# Reading an Interface: A Nanobody on a Helical, Charge-Rimmed Surface

How does a small protein hold a surface that is greasy in the middle and charged around the edge? Oily side chains can cover the middle, but the rim asks for charges of the right sign, and one loop may have to serve both.

The target is the methylated-DNA-[protein]-cysteine S-methyltransferase DNA binding domain-containing protein from a candidate phylum of bacteria. The binder is a nanobody, a single antibody domain that makes contact mostly through three loops, CDR1 to CDR3, on a framework. Everything here is computed, not measured: a model predicts each complex, and each effect comes from comparing how it rates the interfaces.

Target sequence: MSKISDTVLNIVGSIPKGKVASYGQVALMAGFPRGARRVGWILHQLGDNSPWWRIINNSGRISTSCLEHTALLQKELLINEGVRVTNKLKIDIEKYRYRPNSN

Starting nanobody: EVQLVESGGGLVQAGGSLRLFCAASGFTVSNYPMAWLRQAPGKRREWVALILANGDIIYADSVKDRFTISRDNAKNTVSLQMNSLKPEDTAIYFCARLRGPNFDLWGQGTQVTVSS

The predicted pose of the binder on its target:
Amino acid sequence: MSKISDTVLNIVGSIPKGKVASYGQVALMAGFPRGARRVGWILHQLGDNSPWWRIINNSGRISTSCLEHTALLQKELLINEGVRVTNKLKIDIEKYRYRPNSN
Amino acid sequence: EVQLVESGGGLVQAGGSLRLFCAASGFTVSNYPMAWLRQAPGKRREWVALILANGDIIYADSVKDRFTISRDNAKNTVSLQMNSLKPEDTAIYFCARLRGPNFDLWGQGTQVTVSS
């Protein structure tokens, strides 16, 4: 497992229940601006024990690029953590955004 | 070498109960999120219940309060207790392991038929 993958997985693993981050936010935190696609790839390949469902796109939407039932499962996982998700898979990302070192 | 084997399916009258079992080999079930999914004739496969590695449980709305997922770490099995069964619960039920956002390991499925 590469240093890049470890860094991404550690950042995602630090996101608490009820908070979300965008792929771009995680990429920036990992030191790889414009690496959002790479973060998505890492989570799909190496995200076994990470809370991958807390990662959404920059517009606040659950990605539908993978599997249809995975998007609905991600919605239910987020709702279970107290995150409001609309029928169109939209989240008010600024309301739930993970902000490290806040509070 | 890694596999999942479902059992416990069968024919049952509406209102009845049935318990499905999923035996895992080659890996430890408590280390991964484990799920039950089902596929009715002519329909897409849908998830039914999920148990996370930490023990948190989530159900699909259609089965909430009727189905219970559980895990037996000593036997390395996952179970699905299905109560108050309805004809629309008729489907092939699959046990699956979640790796990241993907179900990467599936059992062969077990048929559940609920007659009216």

Residues are numbered in order along each chain, not by an antibody scheme.

On the target, L43, W52, W53, L72, L73 and L77 offer oily surface. Around them lie the acids D48, E68, E76 and E81, the base K75, and the polar residues H44, H69 and N80. In the starting nanobody, CDR2 residues L50, L52 and I58 cover the L73–L77 stretch, while D56 forms a salt bridge with the target's K17. In CDR3, R99 pairs with D48, G100 makes a backbone hydrogen bond to W52, P101 sits against H44 and W52, N102 hydrogen-bonds to the backbone of H44, and F103 covers H69 and L73. From the framework, L37 touches H69, W47 touches L73 and E76, and R44 pairs with E68. D61 is less comfortable, with its negative charge close to that of E76.

The working design is the best nanobody so far, and each mutant is compared with it.

## 1. L52M, L98I, P101I, F103Y

This mutant changes one CDR2 residue and three in CDR3, and it is a poorer predicted binder than the working design, which stays unchanged. In the working design, L52 covers W53 and L77, P101 lies on H44 and W52, F103 lies on H69 and L73, and L98 makes only slight contact with W52 and L73. The model does not place the mutant reliably, so its new contacts cannot be read. Nor can the loss be assigned to any one of the four mutations.

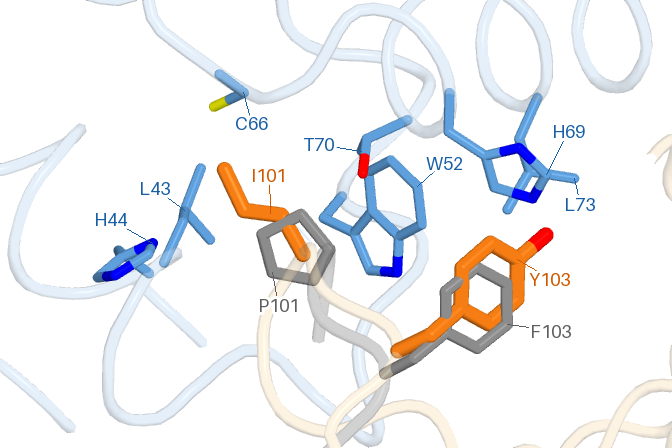
P101I and F103Y in close-up, with old side chains gray, new ones orange and target residues blue, including H44, W52, H69 and L73. Only one of the repeated predictions is pictured each time, with dashes for its possible hydrogen bonds; the discussion ignores those that don't recur across predictions.

## 2. P101T

Here a single mutation replaces the CDR3 proline that rests on H44 and W52. The mutant is a poorer predicted binder, and P101 stays. No dependable placement comes with the prediction, so what T101 touches is unknown. A likely reason is polarity: threonine brings a hydroxyl group to a place where proline offers the tryptophan a purely nonpolar surface.

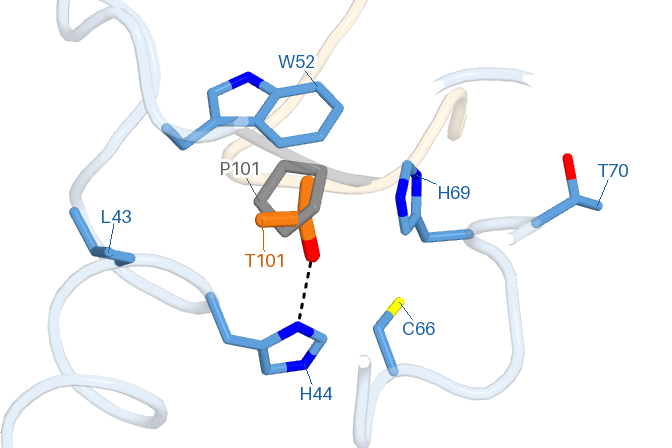
P101T in close-up, with target residues including H44, W52 and H69.

## 3. I58F

I58 sits in CDR2 over E76, L77 and N80, and this mutation gives it an aromatic ring. As a predicted binder the mutant is about level with the working design, so it is not adopted. F58 leans on W53 and L77 instead, and the surroundings rearrange. P33 now touches D48, W47 reaches L77, and the backbone of N54 hydrogen-bonds to N49. In exchange, L50 loses L73, D56 loses its salt bridge with K17, and R99 loses its packing against D48. The even result may reflect gains and losses that roughly cancel.

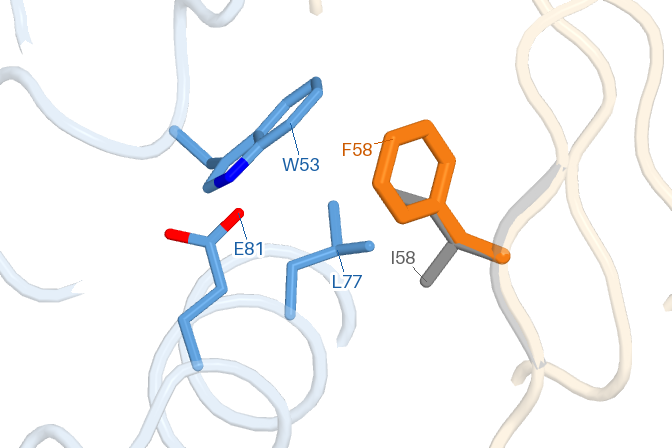
I58F in close-up, with the old binder laid onto the new pose and target residues W53, L77 and E81.

## 4. L50S, D56P, I58N, G100D

Three mutations fall in CDR2 and one in CDR3. Together they make a far poorer predicted binder, and none is kept. The working design uses L50 on L73 and L77, I58 on E76, L77 and N80, D56 in a salt bridge with K17, and the backbone of G100 in a hydrogen bond to W52. The mutant has no trustworthy pose to compare. The size of the loss may owe something to trading two oily side chains for polar ones above leucines, but the four effects cannot be separated.

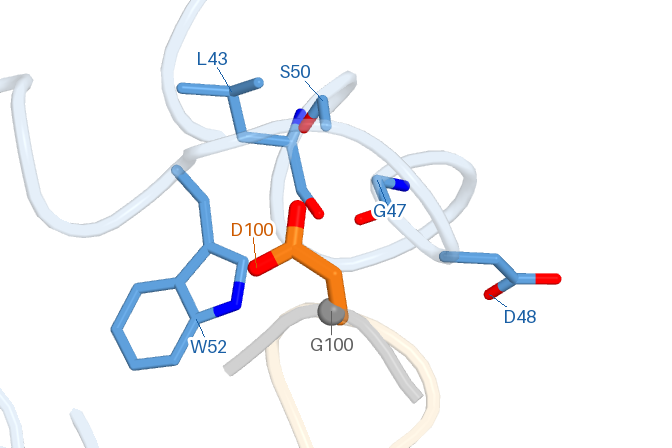
G100D in close-up, with the mutant laid onto the earlier design's pose and target residues including D48 and W52.

## 5. N102R

This mutation lengthens a CDR3 side chain and gives it a positive charge. The mutant is a better predicted binder, so R102 enters the working design. N102 hydrogen-bonds to the backbone of the target's H44. R102 keeps that bond and also lies against H44 itself, although F103 gives up its packing on H69. The longer side chain probably helps by covering more of the target without giving up the original hydrogen bond.

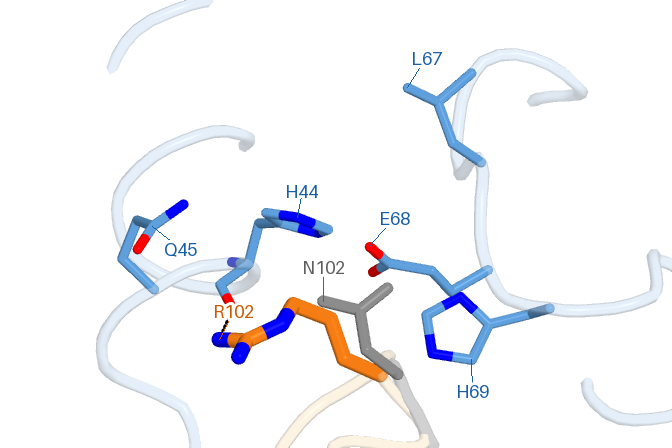
N102R in close-up, with target residues including H44, E68 and H69.

## 6. I58V

At position 58 in CDR2, this mutation trims isoleucine to valine, one carbon smaller. The result is a better predicted binder, and V58 is carried forward. Its listed neighbors are the same as before: E76, L77 and N80. The contacts therefore do not explain the gain. They show only that the smaller oily side chain still covers the same patch.

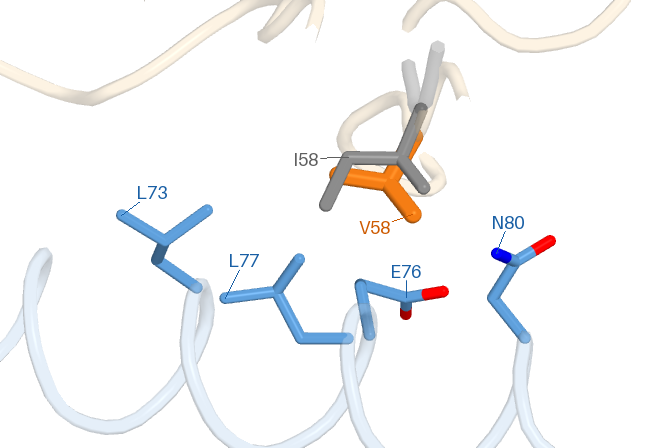
I58V in close-up, with target residues L73, E76, L77 and N80.

## 7. L50F, V58F, Y59P, F103L

Three CDR2 positions and one in CDR3 change at once, giving a far poorer predicted binder. The working design keeps L50, V58, Y59 and F103. Before the change, L50 covers L73 and L77, V58 covers E76, L77 and N80, and Y59 and F103 make only light contact. The prediction does not settle on a pose. Two added rings may crowd the leucine patch, but the proline and the loss of F103 come in the same package, so the cause stays open.

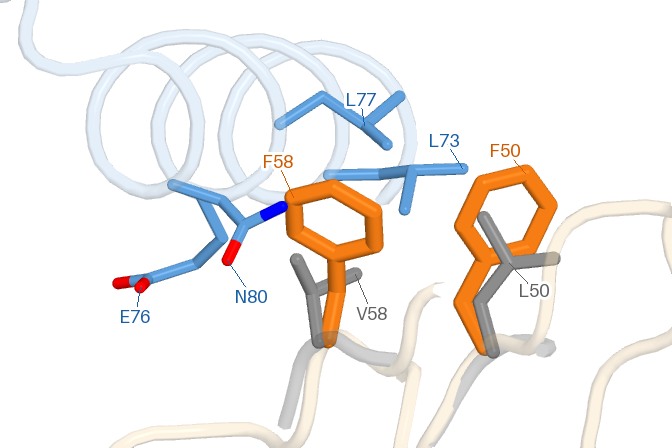
L50F and V58F in close-up, with the mutant laid onto the earlier design's pose and target residues L73, E76, L77 and N80.

## 8. P33W, L52R, N54D, D56I

One CDR1 mutation joins three in CDR2, and the combination is a better predicted binder. All four enter the working design. W33 now packs on W53 and L77, where P33 had no steady contact. R52 makes only light contact with W53, L77 and E81, whereas L52 packed on the first two. D54, like N54, has no steady partner. I56 grazes N80, and the old salt bridge from D56 to K17 is gone. Elsewhere, R102 gains a salt bridge with D48, while L50 lets go of L77. The new aromatic contact is a plausible contributor, but this mutant alone cannot divide the credit.

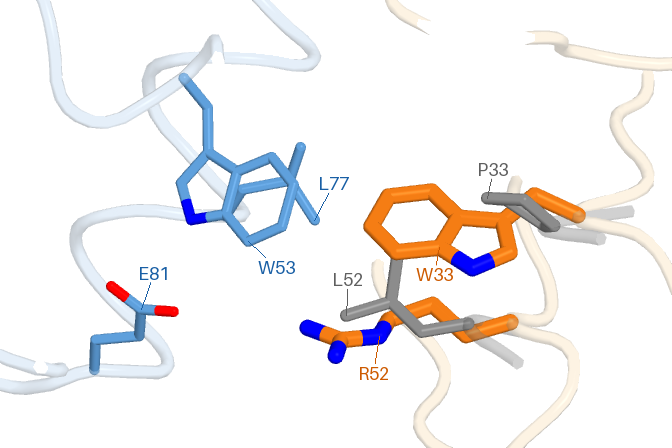
P33W and L52R in close-up, with target residues W53, L77 and E81.

## 9. R52L, Y59L, L98I, G100N

This mutant returns position 52 to leucine and changes Y59 in CDR2 along with L98 and G100 in CDR3. It is a far poorer predicted binder, and the working design stands. R52, Y59 and L98 all touch the target lightly, while the backbone of G100 hydrogen-bonds to W52. The model offers no firm pose, so it is unclear whether that bond survives. With four mutations together, the contacts cannot single out a culprit.

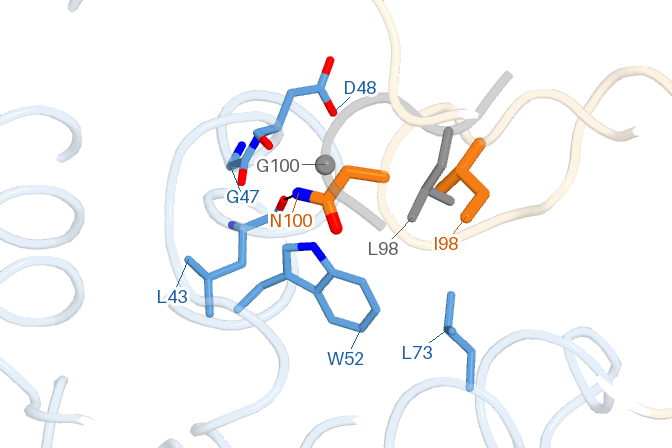
L98I and G100N in close-up, with target residues including D48, W52 and L73.

## 10. P101G

The proline at the heart of CDR3 becomes glycine, which has no side chain. This mutant is a far poorer predicted binder, so P101 remains. In the working design, P101 packs on L43, H44 and W52. In the mutant the whole pose is different, and the backbone of G101 hydrogen-bonds to N80 instead. The simplest inference is that glycine cannot replace the oily surface that proline lays on this pocket.

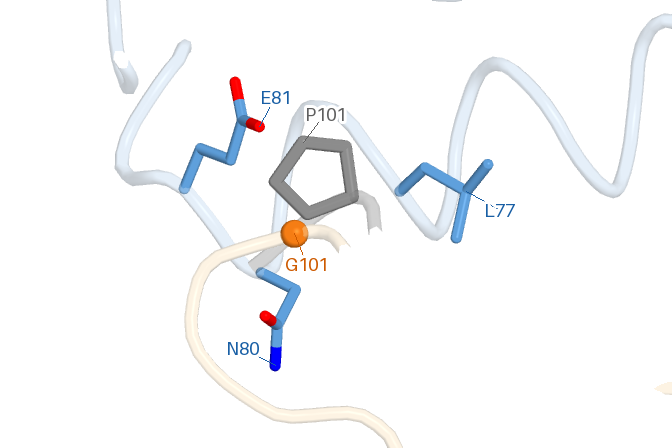
P101G in close-up, with the old binder laid onto the new pose and target residues L77, N80 and E81.

## 11. L50Y

A CDR2 leucine resting on L73 becomes tyrosine, and the mutant is a far poorer predicted binder. L50 stays. Y50 still packs on L73, and L98 now packs there too, so oily contact is not what goes missing. The recorded loss is the salt bridge between R102 and the target's D48. Tyrosine's extra bulk may disturb the neighboring loop, though one lost salt bridge may not account for so large a drop.

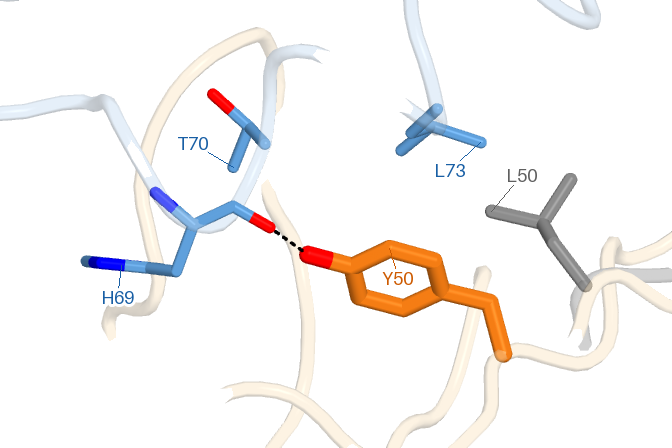
L50Y in close-up, with target residues H69, T70 and L73.

## 12. P101F

This time position 101 receives a large aromatic ring. The mutant is a poorer predicted binder, and proline holds its place. F101 touches the same three residues as P101 did: L43, H44 and W52. Next door, however, R102 loses both its hydrogen bond to the backbone of H44 and its salt bridge with D48. The larger side chain probably keeps the oily contact at its neighbor's expense.

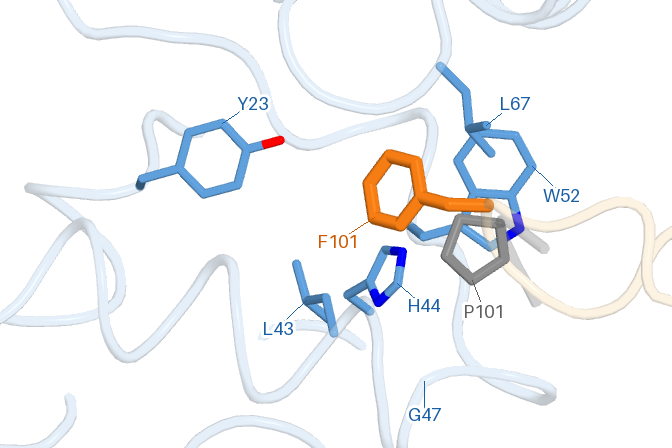
P101F in close-up, with target residues including L43, H44 and W52.

## 13. R102S

This mutation swaps the CDR3 arginine for a short, uncharged serine, and the mutant is a poorer predicted binder. R102 stays. The arginine hydrogen-bonds to the backbone of H44, packs on H44, and forms a salt bridge with D48. S102 keeps only a hydrogen bond to H44. The likely reason is plain: serine has no charge to pair with D48 and little surface to lay on the histidine.

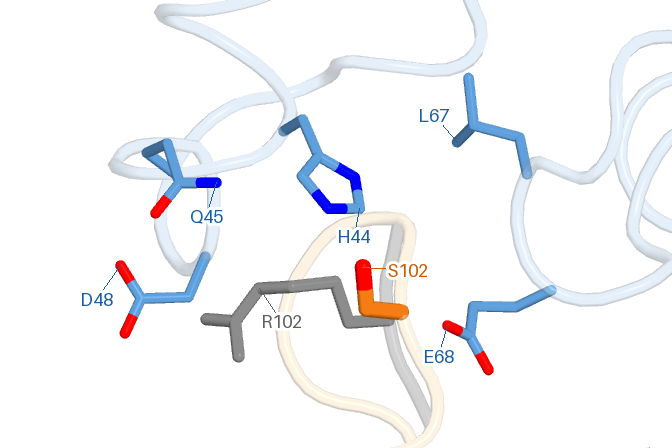
R102S in close-up, with target residues including H44, D48 and E68.

## 14. G100W

Glycine 100, in CDR3, becomes tryptophan, the largest side chain available. That makes a poorer predicted binder, and the glycine is retained. W100 does find partners, packing on L43, H44 and W52, but the backbone hydrogen bond at this position moves from W52 to D48. P101 also loses L43, and R102 loses its packing on H44. The new ring seems to take over surface that its neighbors were already using.

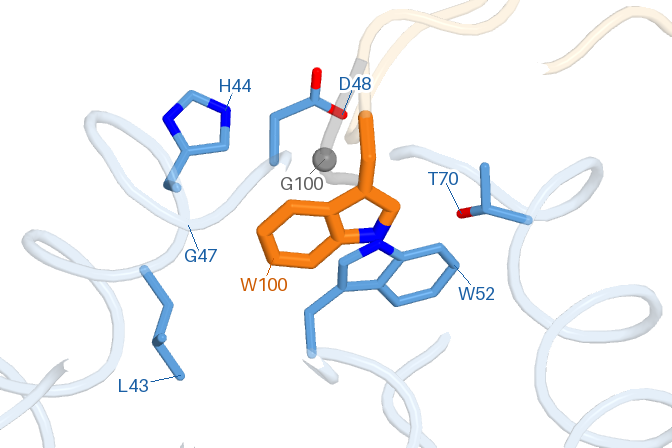
G100W in close-up, with target residues including L43, H44, D48 and W52.

## 15. R52M

Position 52 in CDR2 changes from arginine to methionine, which is also long but uncharged. The mutant is a poorer predicted binder than the working design, which keeps R52. The arginine lightly touches W53, L77 and E81, while M52 only grazes L77. R102 also loses its salt bridge with D48. One likely factor is the missing positive charge, which can favor a position near the acidic E81.

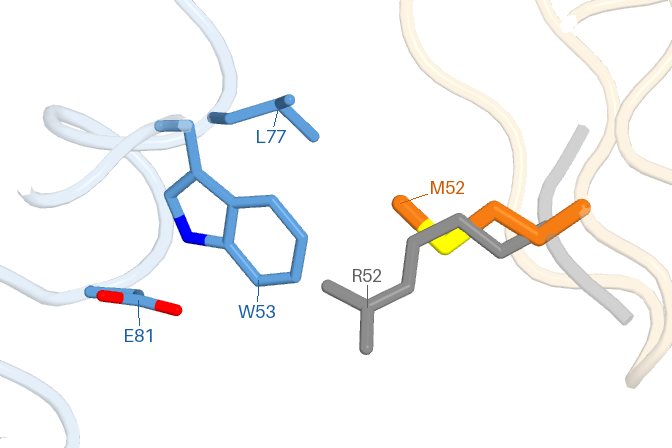
R52M in close-up, with target residues W53, L77 and E81.

## 16. R52Y

The same arginine now becomes tyrosine, and the result is a far poorer predicted binder. R52 stays again. Y52 has no steady contact with the target, so even the light touches on W53, L77 and E81 disappear. Tyrosine, like methionine, lacks the positive charge that suits E81. The contacts do not show why this loss is the larger of the two.

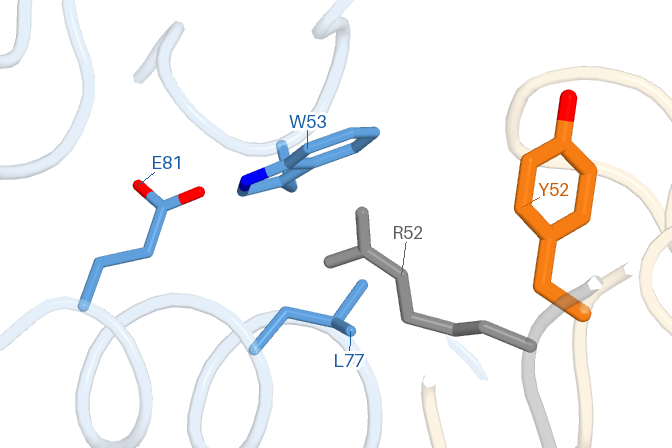
R52Y in close-up, with target residues W53, L77 and E81.

## 17. L50T, L98T, R99Q, R102I

One CDR2 mutation and three in CDR3 remove two oily side chains and two positive charges. The mutant is a poorer predicted binder, and none of the four is kept. T50 still packs on L73, but T98 has no steady partner. Q99 only brushes D48, where R99 both packs and forms a salt bridge, and I102 keeps just the packing on H44. Small gains appear as R45 packs on H69 and the backbone of P101 hydrogen-bonds to T70. Losing both arginine partners of D48 is a reasonable suspect, but the mutations were not separated.

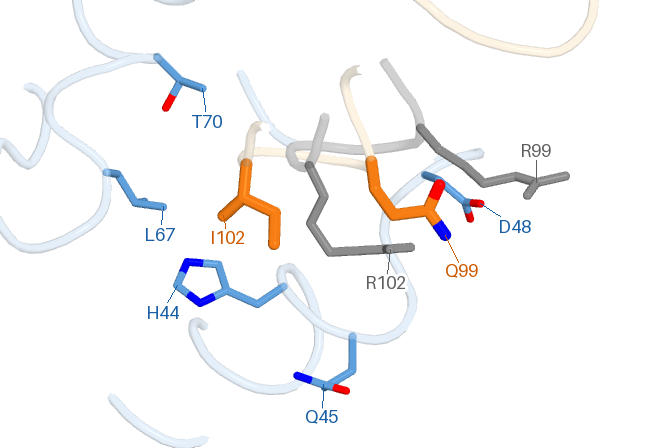
R99Q and R102I in close-up, with target residues including H44, D48 and T70.

## 18. G100R

Glycine 100 now becomes arginine, placing a third positive charge near D48. The mutant is a poorer predicted binder, and G100 stays. R100 is busy: it packs on Q45 and D48, hydrogen-bonds to the backbone of Q45, and forms a salt bridge with D48, while its own backbone hydrogen-bonds to D48 rather than W52. L98 also gains packing on W52. Yet R102 loses its hydrogen bond to H44 and its salt bridge with D48. The new arginine appears to replace good contacts more than it adds to them.

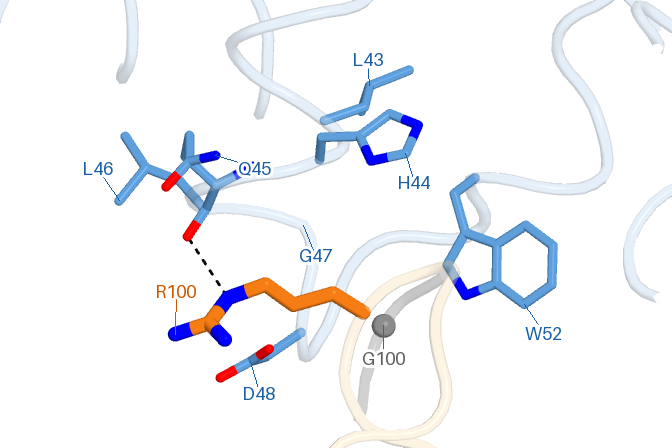
G100R in close-up, with target residues including H44, Q45, D48 and W52.

## The design that remains

The best design carries P33W, L52R, N54D, D56I, I58V and N102R, and is a far better predicted binder than the starting nanobody. The model is moderately confident in its interface.

Final design: EVQLVESGGGLVQAGGSLRLFCAASGFTVSNYWMAWLRQAPGKRREWVALIRADGIIVYADSVKDRFTISRDNAKNTVSLQMNSLKPEDTAIYFCARLRGPRFDLWGQGTQVTVSS

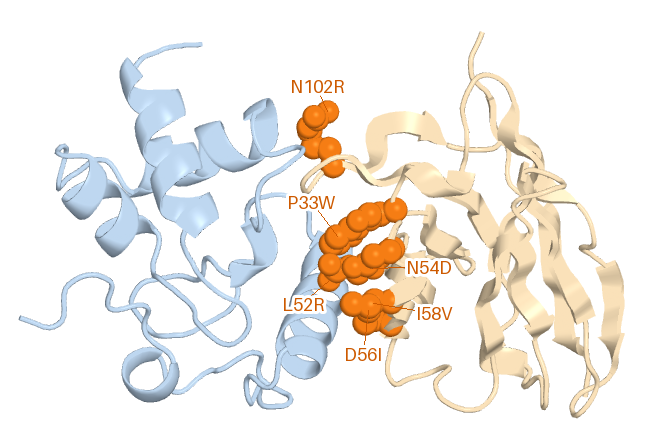
The whole final complex, with the target pale blue, the binder pale orange, and side chains that differ from the start shown as orange spheres.

## What this target wants from a binder

The predictions favor a compact oily core with positive charge placed at its acidic edge.

In CDR3, position 101 wants proline, which covers L43, H44 and W52. Threonine, glycine and phenylalanine each do worse alone, so neither removing the side chain nor enlarging it helps. Position 102 wants arginine, which can serve H44 and D48 together; asparagine and serine both rank below it. Position 100 favors glycine. Tryptophan and arginine make new contacts there but disturb their neighbors, so a longer contact list is not in itself an improvement. R99 also pairs with D48 and looks worth keeping, though it was changed only in company.

In CDR2, position 50 favors leucine against L73, with tyrosine clearly worse. Position 58 suits a small, branched oily side chain: valine ranks above isoleucine, and phenylalanine merely matched isoleucine. Position 52 favors arginine over methionine and tyrosine, even though its contacts are light.

Some lessons remain tentative. W33 gives W53 and L77 an aromatic partner, but its share of the gain was never isolated, nor were those of D54 and I56. The salt bridge to K17 seems dispensable, since the design improved overall without it. F103 was altered only alongside other mutations, and L37 and W47 were never tested.

What to avoid, then, is bulk at positions 100 and 101, loss of charge at 52 and 102, and any new contact that costs R102 its partners. Several of the poorer mutants lose the salt bridge between R102 and D48, though not all do, so it is a useful warning sign and not a complete explanation.